Scientist: The target is the cold shock-like protein CspLA from Gammaproteobacteria: MQTNIDTGFINAYNDFKGFGFIRRNKGKDVFFSIDDFNGEIKNIVIGLSITFEVVSKTKGPRAYNIRVTPEK

The starting antibody Fv, numbered sequentially along each chain, is: VH: QVQLQQSGAEVMKPGASVKISCKGTGYDSALEIVEWVKQRPGHGLERIGEIKPDFDDINYNEKFRGKATFTADKSSKTAYMQLSSLTSEDSAVYYCARIYYLEPPEEYWGQGTSVTVSS VL: DVLMTQTPLSLPVSLGDQASISCRSSQSLLDTNGDNYLEWYLQKPGQSPKLLIYKASNRASGVPDRFSGSGSGTDFTLKISRVEAEDLGVYYCFQDLFRSGTFGGGTKLEIK

Predicted complex (target, then binder):
């Protein structure tokens, strides 16, 4: 089975409910939960660049194993 | 059966504005998307756009930018669409649909709100 | 804007017939993860639309297995293996990949 790794940025985040959406250069926005982050992330902000695995769900893609995209 | 409650039919004059409401019960823990759809008599369905109330994230079909305005009141679980500068082309039935990101997803449609724009 | 073209516009059938409805999009609906974000709706006379198929081939809850969706990319098909009276109405395809989702023009399934 092929692992779908993709990148994008946090486009929307609801801090109270702990979920949001990731925008990609191409494709449907990807749903995420704070629980899907790999390791501790203390500052979820709009525009944060992230790398994640994409899993197909009923209404759309969901992110798994989310981590901050390394610069350089 | 469970359906969304939309506000009642409206008869309006050209140039006026109308605000349609869409009240649901909702799921507090689930992501909600509210879609708005237009259907003129004898025509098909036309998507106006959507709002994600949890984010105040709004996306309009370009054709309706400036025509439609979405708002939502999360405490009353009510979404609104305002149509401005009404013309006869705005005479239609307007639907709201609420989609909940559950597994499996749940999707509920309102009964429709008829808007008639007459001289 | 993604143009969604349905054929035929009207599909007269006898009860028990097979029916096939085509939907073509002006751009590919195939996402980077291999899913096609194409939905099918049925609107029966006097009723609100109801979701039948999502992601091109998955039946929504409570939808009979005589409904099946297929296709990928730009060409999609909805099939009804044995049309029943409750299946009559207008069928719409809907693309949900792009930020501004669009409906097809509709196909009316009606008795010959």
């Amino acid at each position: 089975m092929q692992t779908n790794i993709d990148t994008g940025f946090i486009n929307a985040y609801n801090d109270f409910k702990g979920f949001g959406f990731i925008r990609r250069n191409k494709g449907k926005d990807v749903f995420f939960s704070i629980d899907d982050f790999n390791g501790e992330i203390k500052n979820i902000v709009i525009g944060l660049s992230i790398t994640f695995e994409v899993v197909s769900k009923t209404k759309g893609p969901r992110a798994y194993n989310i981590r901050v995209t390394p610069e350089k | 059966q469970v359906q969304l409650q939309q506000s009642g039919a409206e008869v309006m004059k050209p140039g006026a504005s109308v605000k349609i409401s869409c009240k649901g019960t909702g799921y507090d823990s689930a992501l909600e998307i509210v879609e708005w759809v237009k259907q003129r008599p004898g025509h098909g369905l036309e998507r106006i756009g959507e709002i994600k109330p949890d984010f105040d994230d709004i996306n309009y079909n370009e054709k309706f930018r400036g025509k439609a305005t979405f708002t939502a009141d999360k405490s009353s679980k009510t979404a609104y669409m305002q149509l401005s500068s009404l013309t006869s082309e705005d005479s239609a039935v307007y639907y709201c649909a609420r989609i909940y990101y559950l597994e499996p997803p749940e999707e509920y449609w309102g009964q429709g709100t008829s808007v008639t724009v007459s001289s | 804007d993604v143009l969604m073209t349905q054929t035929p516009l009207s599909l007269p059938v006898s009860l028990g017939d097979q029916a096939s409805i085509s939907c073509r999009s002006s751009q590919s609906l195939l996402d980077t993860n291999g899913d096609n974000y194409l939905e099918w709706y049925l609107q029966k006379p006097g009723q609100s639309p109801k979701l039948l198929i999502y992601k091109a081939s998955n039946r929504a809850s409570g939808v009979p297995d005589r409904f099946s969706g297929s296709g990928s990319g730009t060409d999609f098909t909805l099939k009804i293996s044995r049309v029943e009276a409750e299946d009559l109405g207008v069928y719409y395809c809907f693309q949900d990949l792009f930020r501004s989702g669009t409906f097809g023009g509709g196909t009316k399934l009606e008795i010959k």

Colleague: All structures and binding outcomes here come from a prediction model, and none is measured.

Scientist: Is the mutant with VH L31P, VL D31Y and VL R99I worse than the starting design?

Colleague: Yes, it is predicted to bind worse, with no reliable pose. Originally, VH Leu31 rests against target Phe19, Phe21 and Phe31, VL Asp31 forms a salt bridge with target Arg24, and VL Arg99 touches target Arg23. Any of the replacements could be responsible, so the start remains our working design.

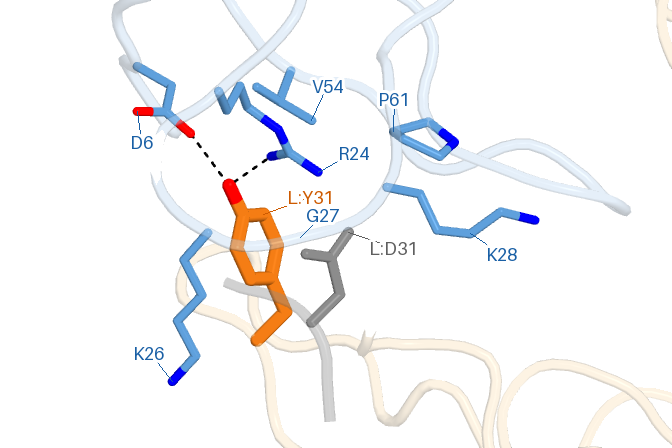
VL D31Y near target Arg24 and Lys28, with the old side chain gray, the new one orange and target residues blue. The close-ups each come from a single predicted structure, whose polar contacts are dashed; some don't hold up in repeat predictions, and the text doesn't count them.

Scientist: Are VH L31R and VL Y37N harmful or helpful?

Colleague: Harmful, apparently, and again the predicted pose is uncertain. Arginine brings charge to a position facing the target's phenylalanines, while asparagine removes the ring that lies against target Lys28, Gly60 and Pro61. Both plausibly cost nonpolar contact.

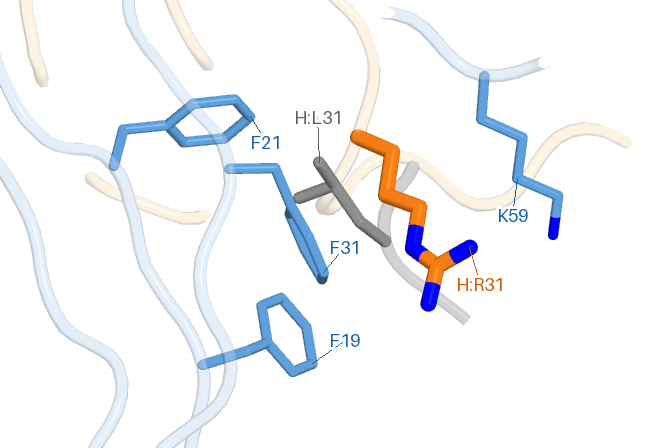
VH L31R with target Phe19, Phe21 and Phe31.

Scientist: Suppose I claim that VL N33D with VL R99K binds better. Do you agree?

Colleague: I agree: it is predicted to bind better and becomes the working design. VL Asn33 touches target Val54, whereas aspartate also reaches Ser56 and Pro61. Neighboring VL Thr32 gains contact with target Asp6 and Val54. VL Lys99, like the arginine, sits against positively charged target Arg23. A snugger CDR-L1 may explain the gain, though neither mutation is tested alone.

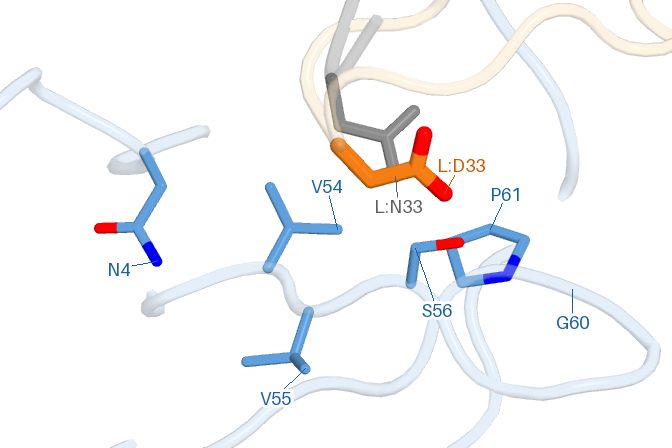
VL N33D with target Val54, Ser56 and Pro61.

Scientist: Does adding VH E103D and VH P104I make binding worse?

Colleague: No, predicted binding is far better, and both are carried forward. The new residues themselves only graze the target, Asp103 at Lys57 and Thr58, and Ile104 at Lys59. Nearby, however, VH Tyr101 gains a hydrogen bond to the backbone of target Asp29, and VH Leu102 settles against target Phe31 and Lys57. Replacing a rigid proline may let CDR-H3 sit better, but the pair shares the credit.

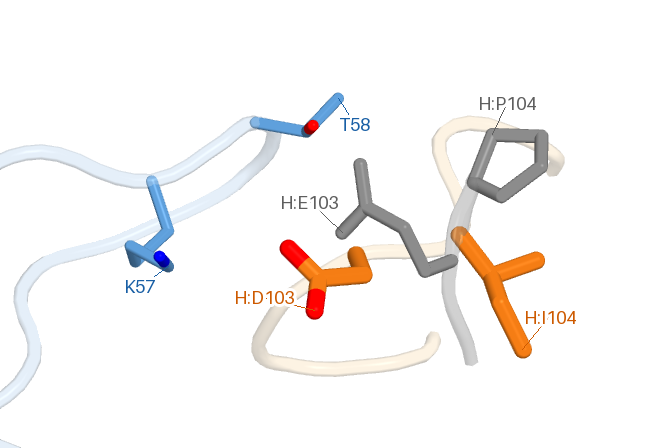
VH E103D and VH P104I with target Lys57 and Thr58.

Scientist: Do VH D54Y, VH Y101K and VL K55W help or harm?

Colleague: They appear very harmful, and the model finds no dependable pose. They remove VH Asp54's salt bridge to target Lys17, VH Tyr101's ring against target Phe21, and VL Lys55's hydrogen-bonding amine beside target Ser56, Lys57 and Thr58. Which loss matters most is unclear.

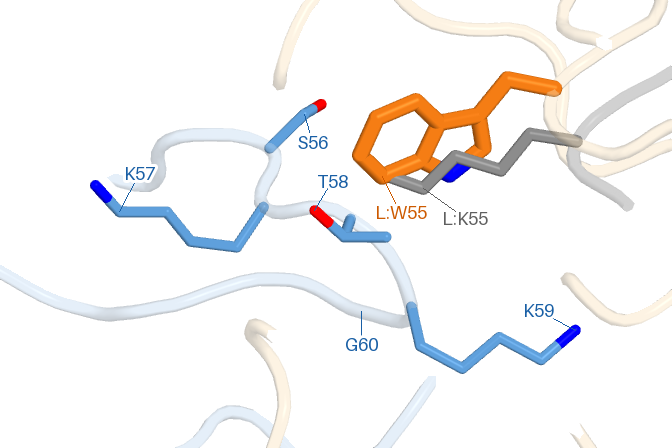
VL K55W with target Ser56, Lys57 and Thr58.

Scientist: Say I claim VH D103T with VL D31S is an improvement.

Colleague: I disagree; it is predicted to bind far worse. Neutral VL Ser31 cannot keep the salt bridge to target Arg24. VH Thr103 has no consistent contact, and VH Leu102 loses its backbone hydrogen bonds to target Thr58 and Lys59. Both a charge pair and the seating of CDR-H3 seem to suffer.

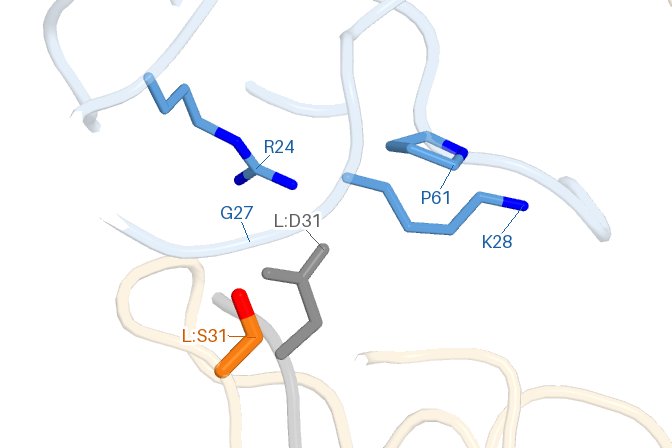
VL D31S with target Arg24 and Lys28.

Scientist: Is the VL L30G, D31E and L97I mutant worse than the working design?

Colleague: Yes, it is expected to be worse. VL Glu31 keeps the bridge to target Arg24, VL Ile97 keeps its backbone bond to target Lys28, and VL position 30 stays off the target. Those contacts don't explain the drop, although elsewhere VL Lys55 loses some hold on target Thr58 and Lys59.

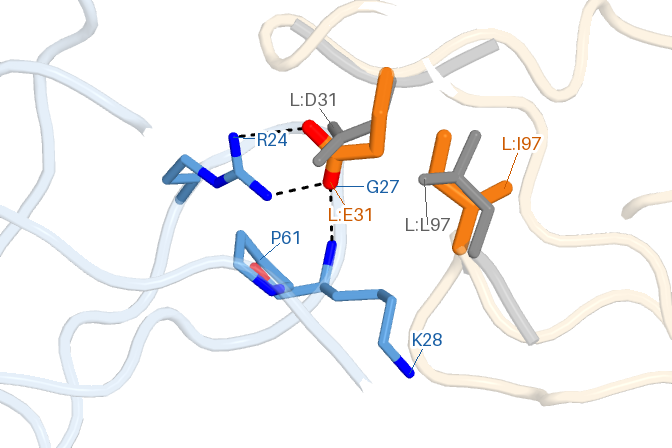
VL D31E and VL L97I with target Arg24, Gly27 and Lys28.

Scientist: Are VH D57H and VH Y101F harmful or helpful?

Colleague: Harmful, by the prediction. VH His57 still hydrogen-bonds to target Asn11 but gives up aspartate's salt bridge to target Arg23. VH Phe101 lies against target Phe21, Phe31 and Pro61, yet lacks the hydroxyl and loses tyrosine's bond to the backbone of target Asp29. The new packing seemingly cannot repay the polar losses.

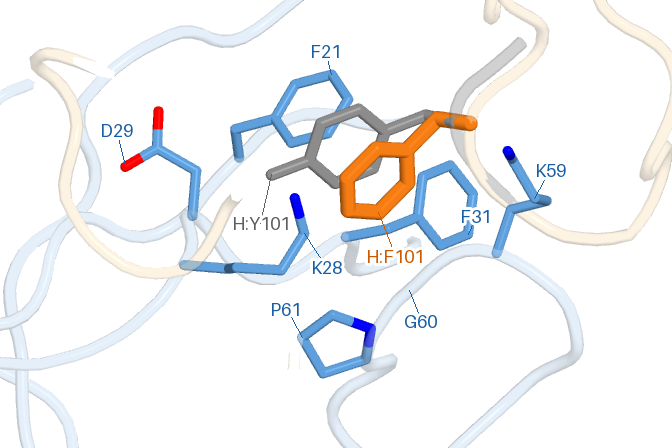
VH Y101F with target Phe21, Asp29, Phe31 and Pro61.

Scientist: Would you agree that VH D54N with VH L102N binds better?

Colleague: No, it is computed to bind far worse. Uncharged VH Asn54 loses the bridge to target Lys17. VH Leu102 nestles against target Phe31, Lys57 and Arg62 and bonds to the backbone of Thr58 and Lys59, whereas asparagine merely brushes Lys59. Similar size is probably no substitute for charge at 54 or hydrophobicity at 102.

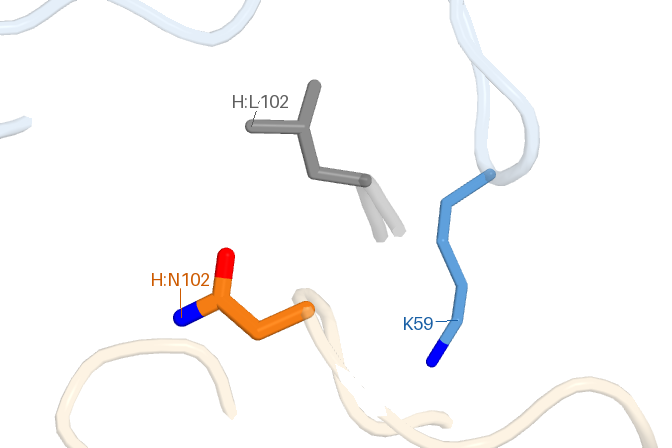
VH L102N near target Lys59, with the old binder laid onto the new pose.

Scientist: Is the mutant carrying VH Y100S and VH E107Y worse?

Colleague: Yes, far worse in the prediction. VH Ser100 gains a backbone hydrogen bond with target Lys59, but VH Tyr107 loses glutamate's salt bridge to that lysine, and VH Leu102's backbone bonds to target Thr58 and Lys59 disappear. This suggests Lys59 favors acidic partners and a well-seated loop.

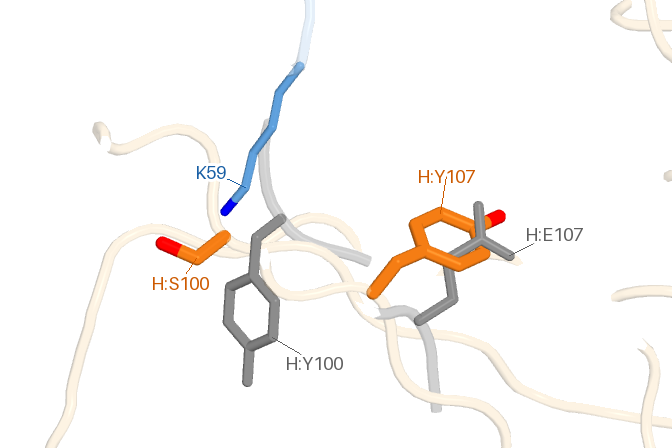
VH Y100S and VH E107Y with target Lys59.

Scientist: What about VH Y101S, VH D103L and VL D33G: helpful or harmful?

Colleague: Very harmful, the model suggests. VH Ser101 no longer reaches target Phe21 or Asp29, VH Leu103 makes no lasting contact, and VL Gly33 only skims target Val54. VH Leu102 again loses backbone bonds to the target. The smaller side chains probably leave gaps.

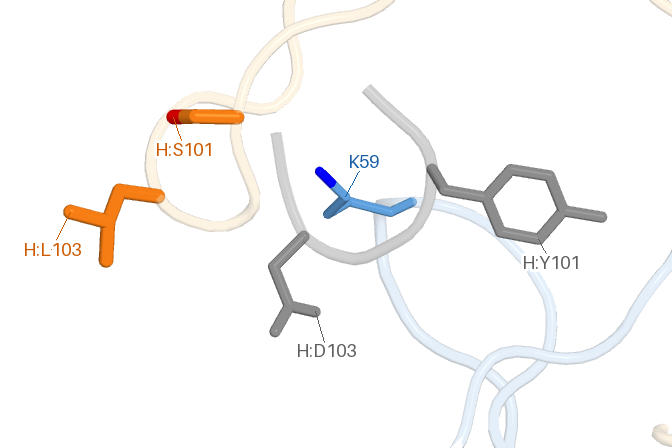
VH Y101S and VH D103L near target Lys59, with the old binder laid onto the new pose.

Scientist: My next claim is that VH A30S, D54E and Y100H improve binding. Agree or disagree?

Colleague: Agree; predicted binding is better, and this becomes the working design. Where alanine simply touches target Lys17, VH Ser30 hydrogen-bonds to it and contacts Phe19. VH Glu54 keeps the salt bridge to Lys17, hydrogen-bonds to target Asn14 and lies along Lys17 and Phe19. VH His100, like tyrosine, just grazes target Lys59. A hydroxyl and a longer acid plausibly suit Lys17, though their effects aren't separated.

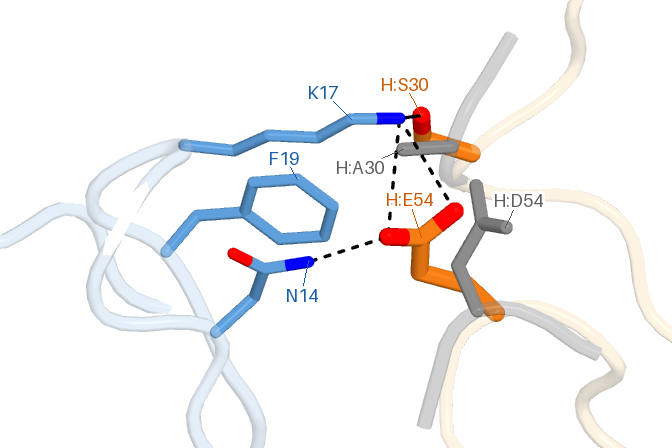
VH D54E and VH A30S with target Asn14, Lys17 and Phe19.

Scientist: Do VH N59D and VL Y54F make it worse?

Colleague: No, predicted binding is about equal, so the working design stays. VH Asp59 gains a salt bridge to target Arg23 but also approaches negatively charged target Asp29, which may cancel the benefit. VL Phe54 covers target Thr58 and Lys59 as tyrosine does, suggesting that hydroxyl is dispensable.

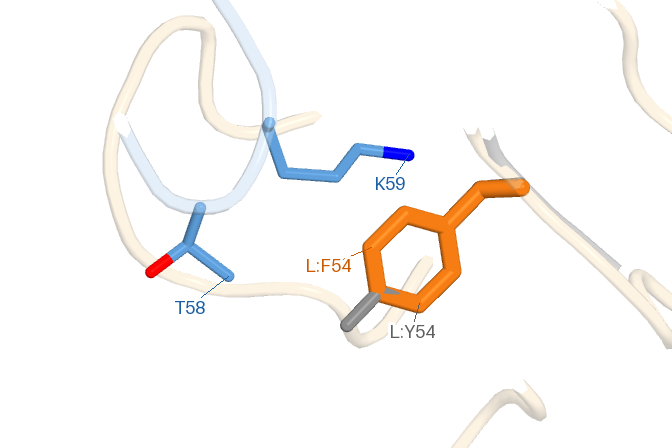
VL Y54F with target Thr58 and Lys59.

Scientist: Are VH D57E, VH H100Q and VL Y37S harmful or helpful?

Colleague: Apparently very harmful, and the modelled pose shifts. VH Glu57 loses aspartate's links to target Asn11 and Arg23 despite having the same charge, and VH Gln100 loses the light touch on target Lys59. VL Ser37 hydrogen-bonds to target Lys28 but no longer covers Gly60 and Pro61. Side-chain shape seems to matter alongside charge.

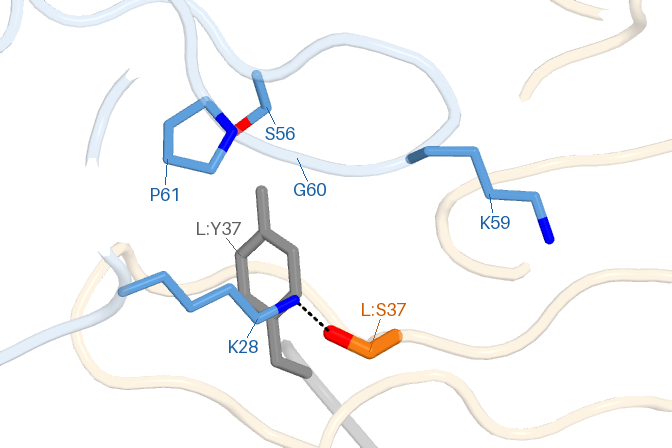
VL Y37S with target Lys28, Gly60 and Pro61.

Scientist: Suppose I say VH L31I, VH I104G and VL Y37H give a better binder.

Colleague: I disagree; it is predicted to be far worse. VH Ile31 keeps target Phe19 and Phe31 but misses Phe21, perhaps because it branches closer to the backbone. VH Gly104 loses the slight contact with target Lys59, and VL His37 retains little of tyrosine's packing, just brushing target Lys28.

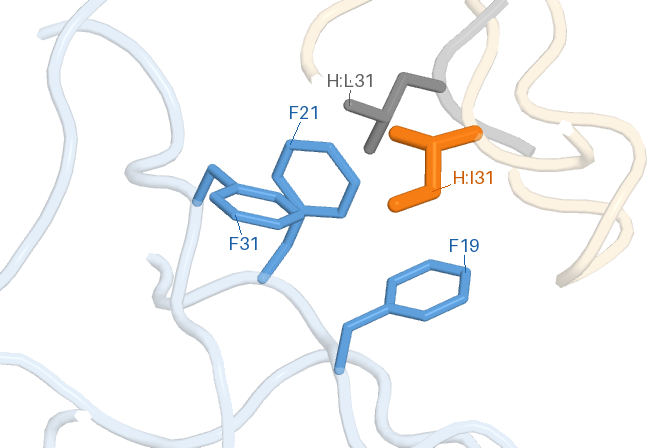
VH L31I with target Phe19, Phe21 and Phe31.

Scientist: Is the VL Y37F and VL Y54I mutant worse than the working design?

Colleague: Yes, it is predicted to be far worse, without a trustworthy pose. VL position 37 loses its hydroxyl near target Lys28, and VL position 54 loses the ring over target Thr58 and Lys59. Either might matter, but without a pose the cause is uncertain.

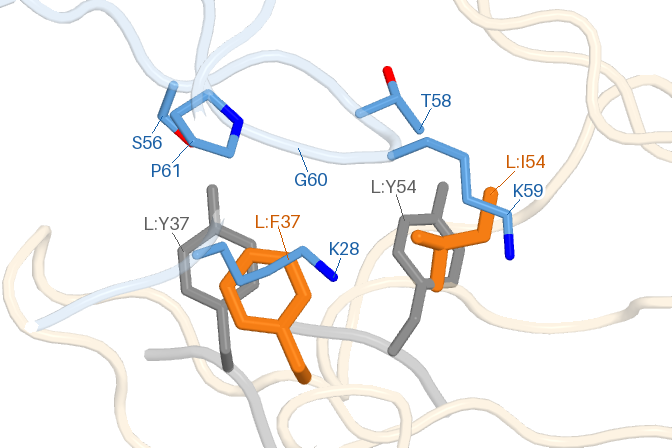
VL Y37F and VL Y54I with target Lys28, Thr58, Lys59 and Pro61.

Scientist: Which design comes out best?

Colleague: The one carrying VH A30S, D54E, Y100H, E103D and P104I with VL N33D and R99K. It is predicted to bind far better than the start, with a confidently modelled interface: VH: QVQLQQSGAEVMKPGASVKISCKGTGYDSSLEIVEWVKQRPGHGLERIGEIKPEFDDINYNEKFRGKATFTADKSSKTAYMQLSSLTSEDSAVYYCARIHYLDIPEEYWGQGTSVTVSS VL: DVLMTQTPLSLPVSLGDQASISCRSSQSLLDTDGDNYLEWYLQKPGQSPKLLIYKASNRASGVPDRFSGSGSGTDFTLKISRVEAEDLGVYYCFQDLFKSGTFGGGTKLEIK

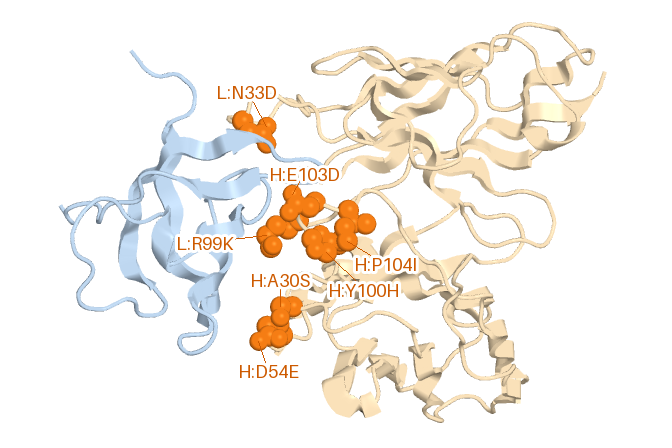
The final complex, with the target pale blue, the binder pale orange and side chains that differ from the start as orange spheres.

Scientist: So what does this target want from a binder?

Colleague: The predictions favor hydrophobic and aromatic side chains over the target's Phe19, Phe21 and Phe31, supplied by VH Leu31, Phe55, Tyr101 and Leu102. Around these, they favor well-placed acids: VH Glu54 for target Lys17, VH Asp57 for Arg23, VL Asp31 for Arg24, VL Asp96 for Lys28, and VH Glu107 and VL Glu39 for Lys59. The target's stretch from Ser56 to Pro61 suits tyrosine at VL 37, a ring at VL 54, and hydrogen bonds from VL Lys55 and the CDR-H3 backbone.

Since the mutations come in groups, single-position lessons are inferences. Still, the predictions argue against neutralizing those acids, putting small or polar residues in place of the packing side chains, or unseating CDR-H3, even through residues that hardly contact the target.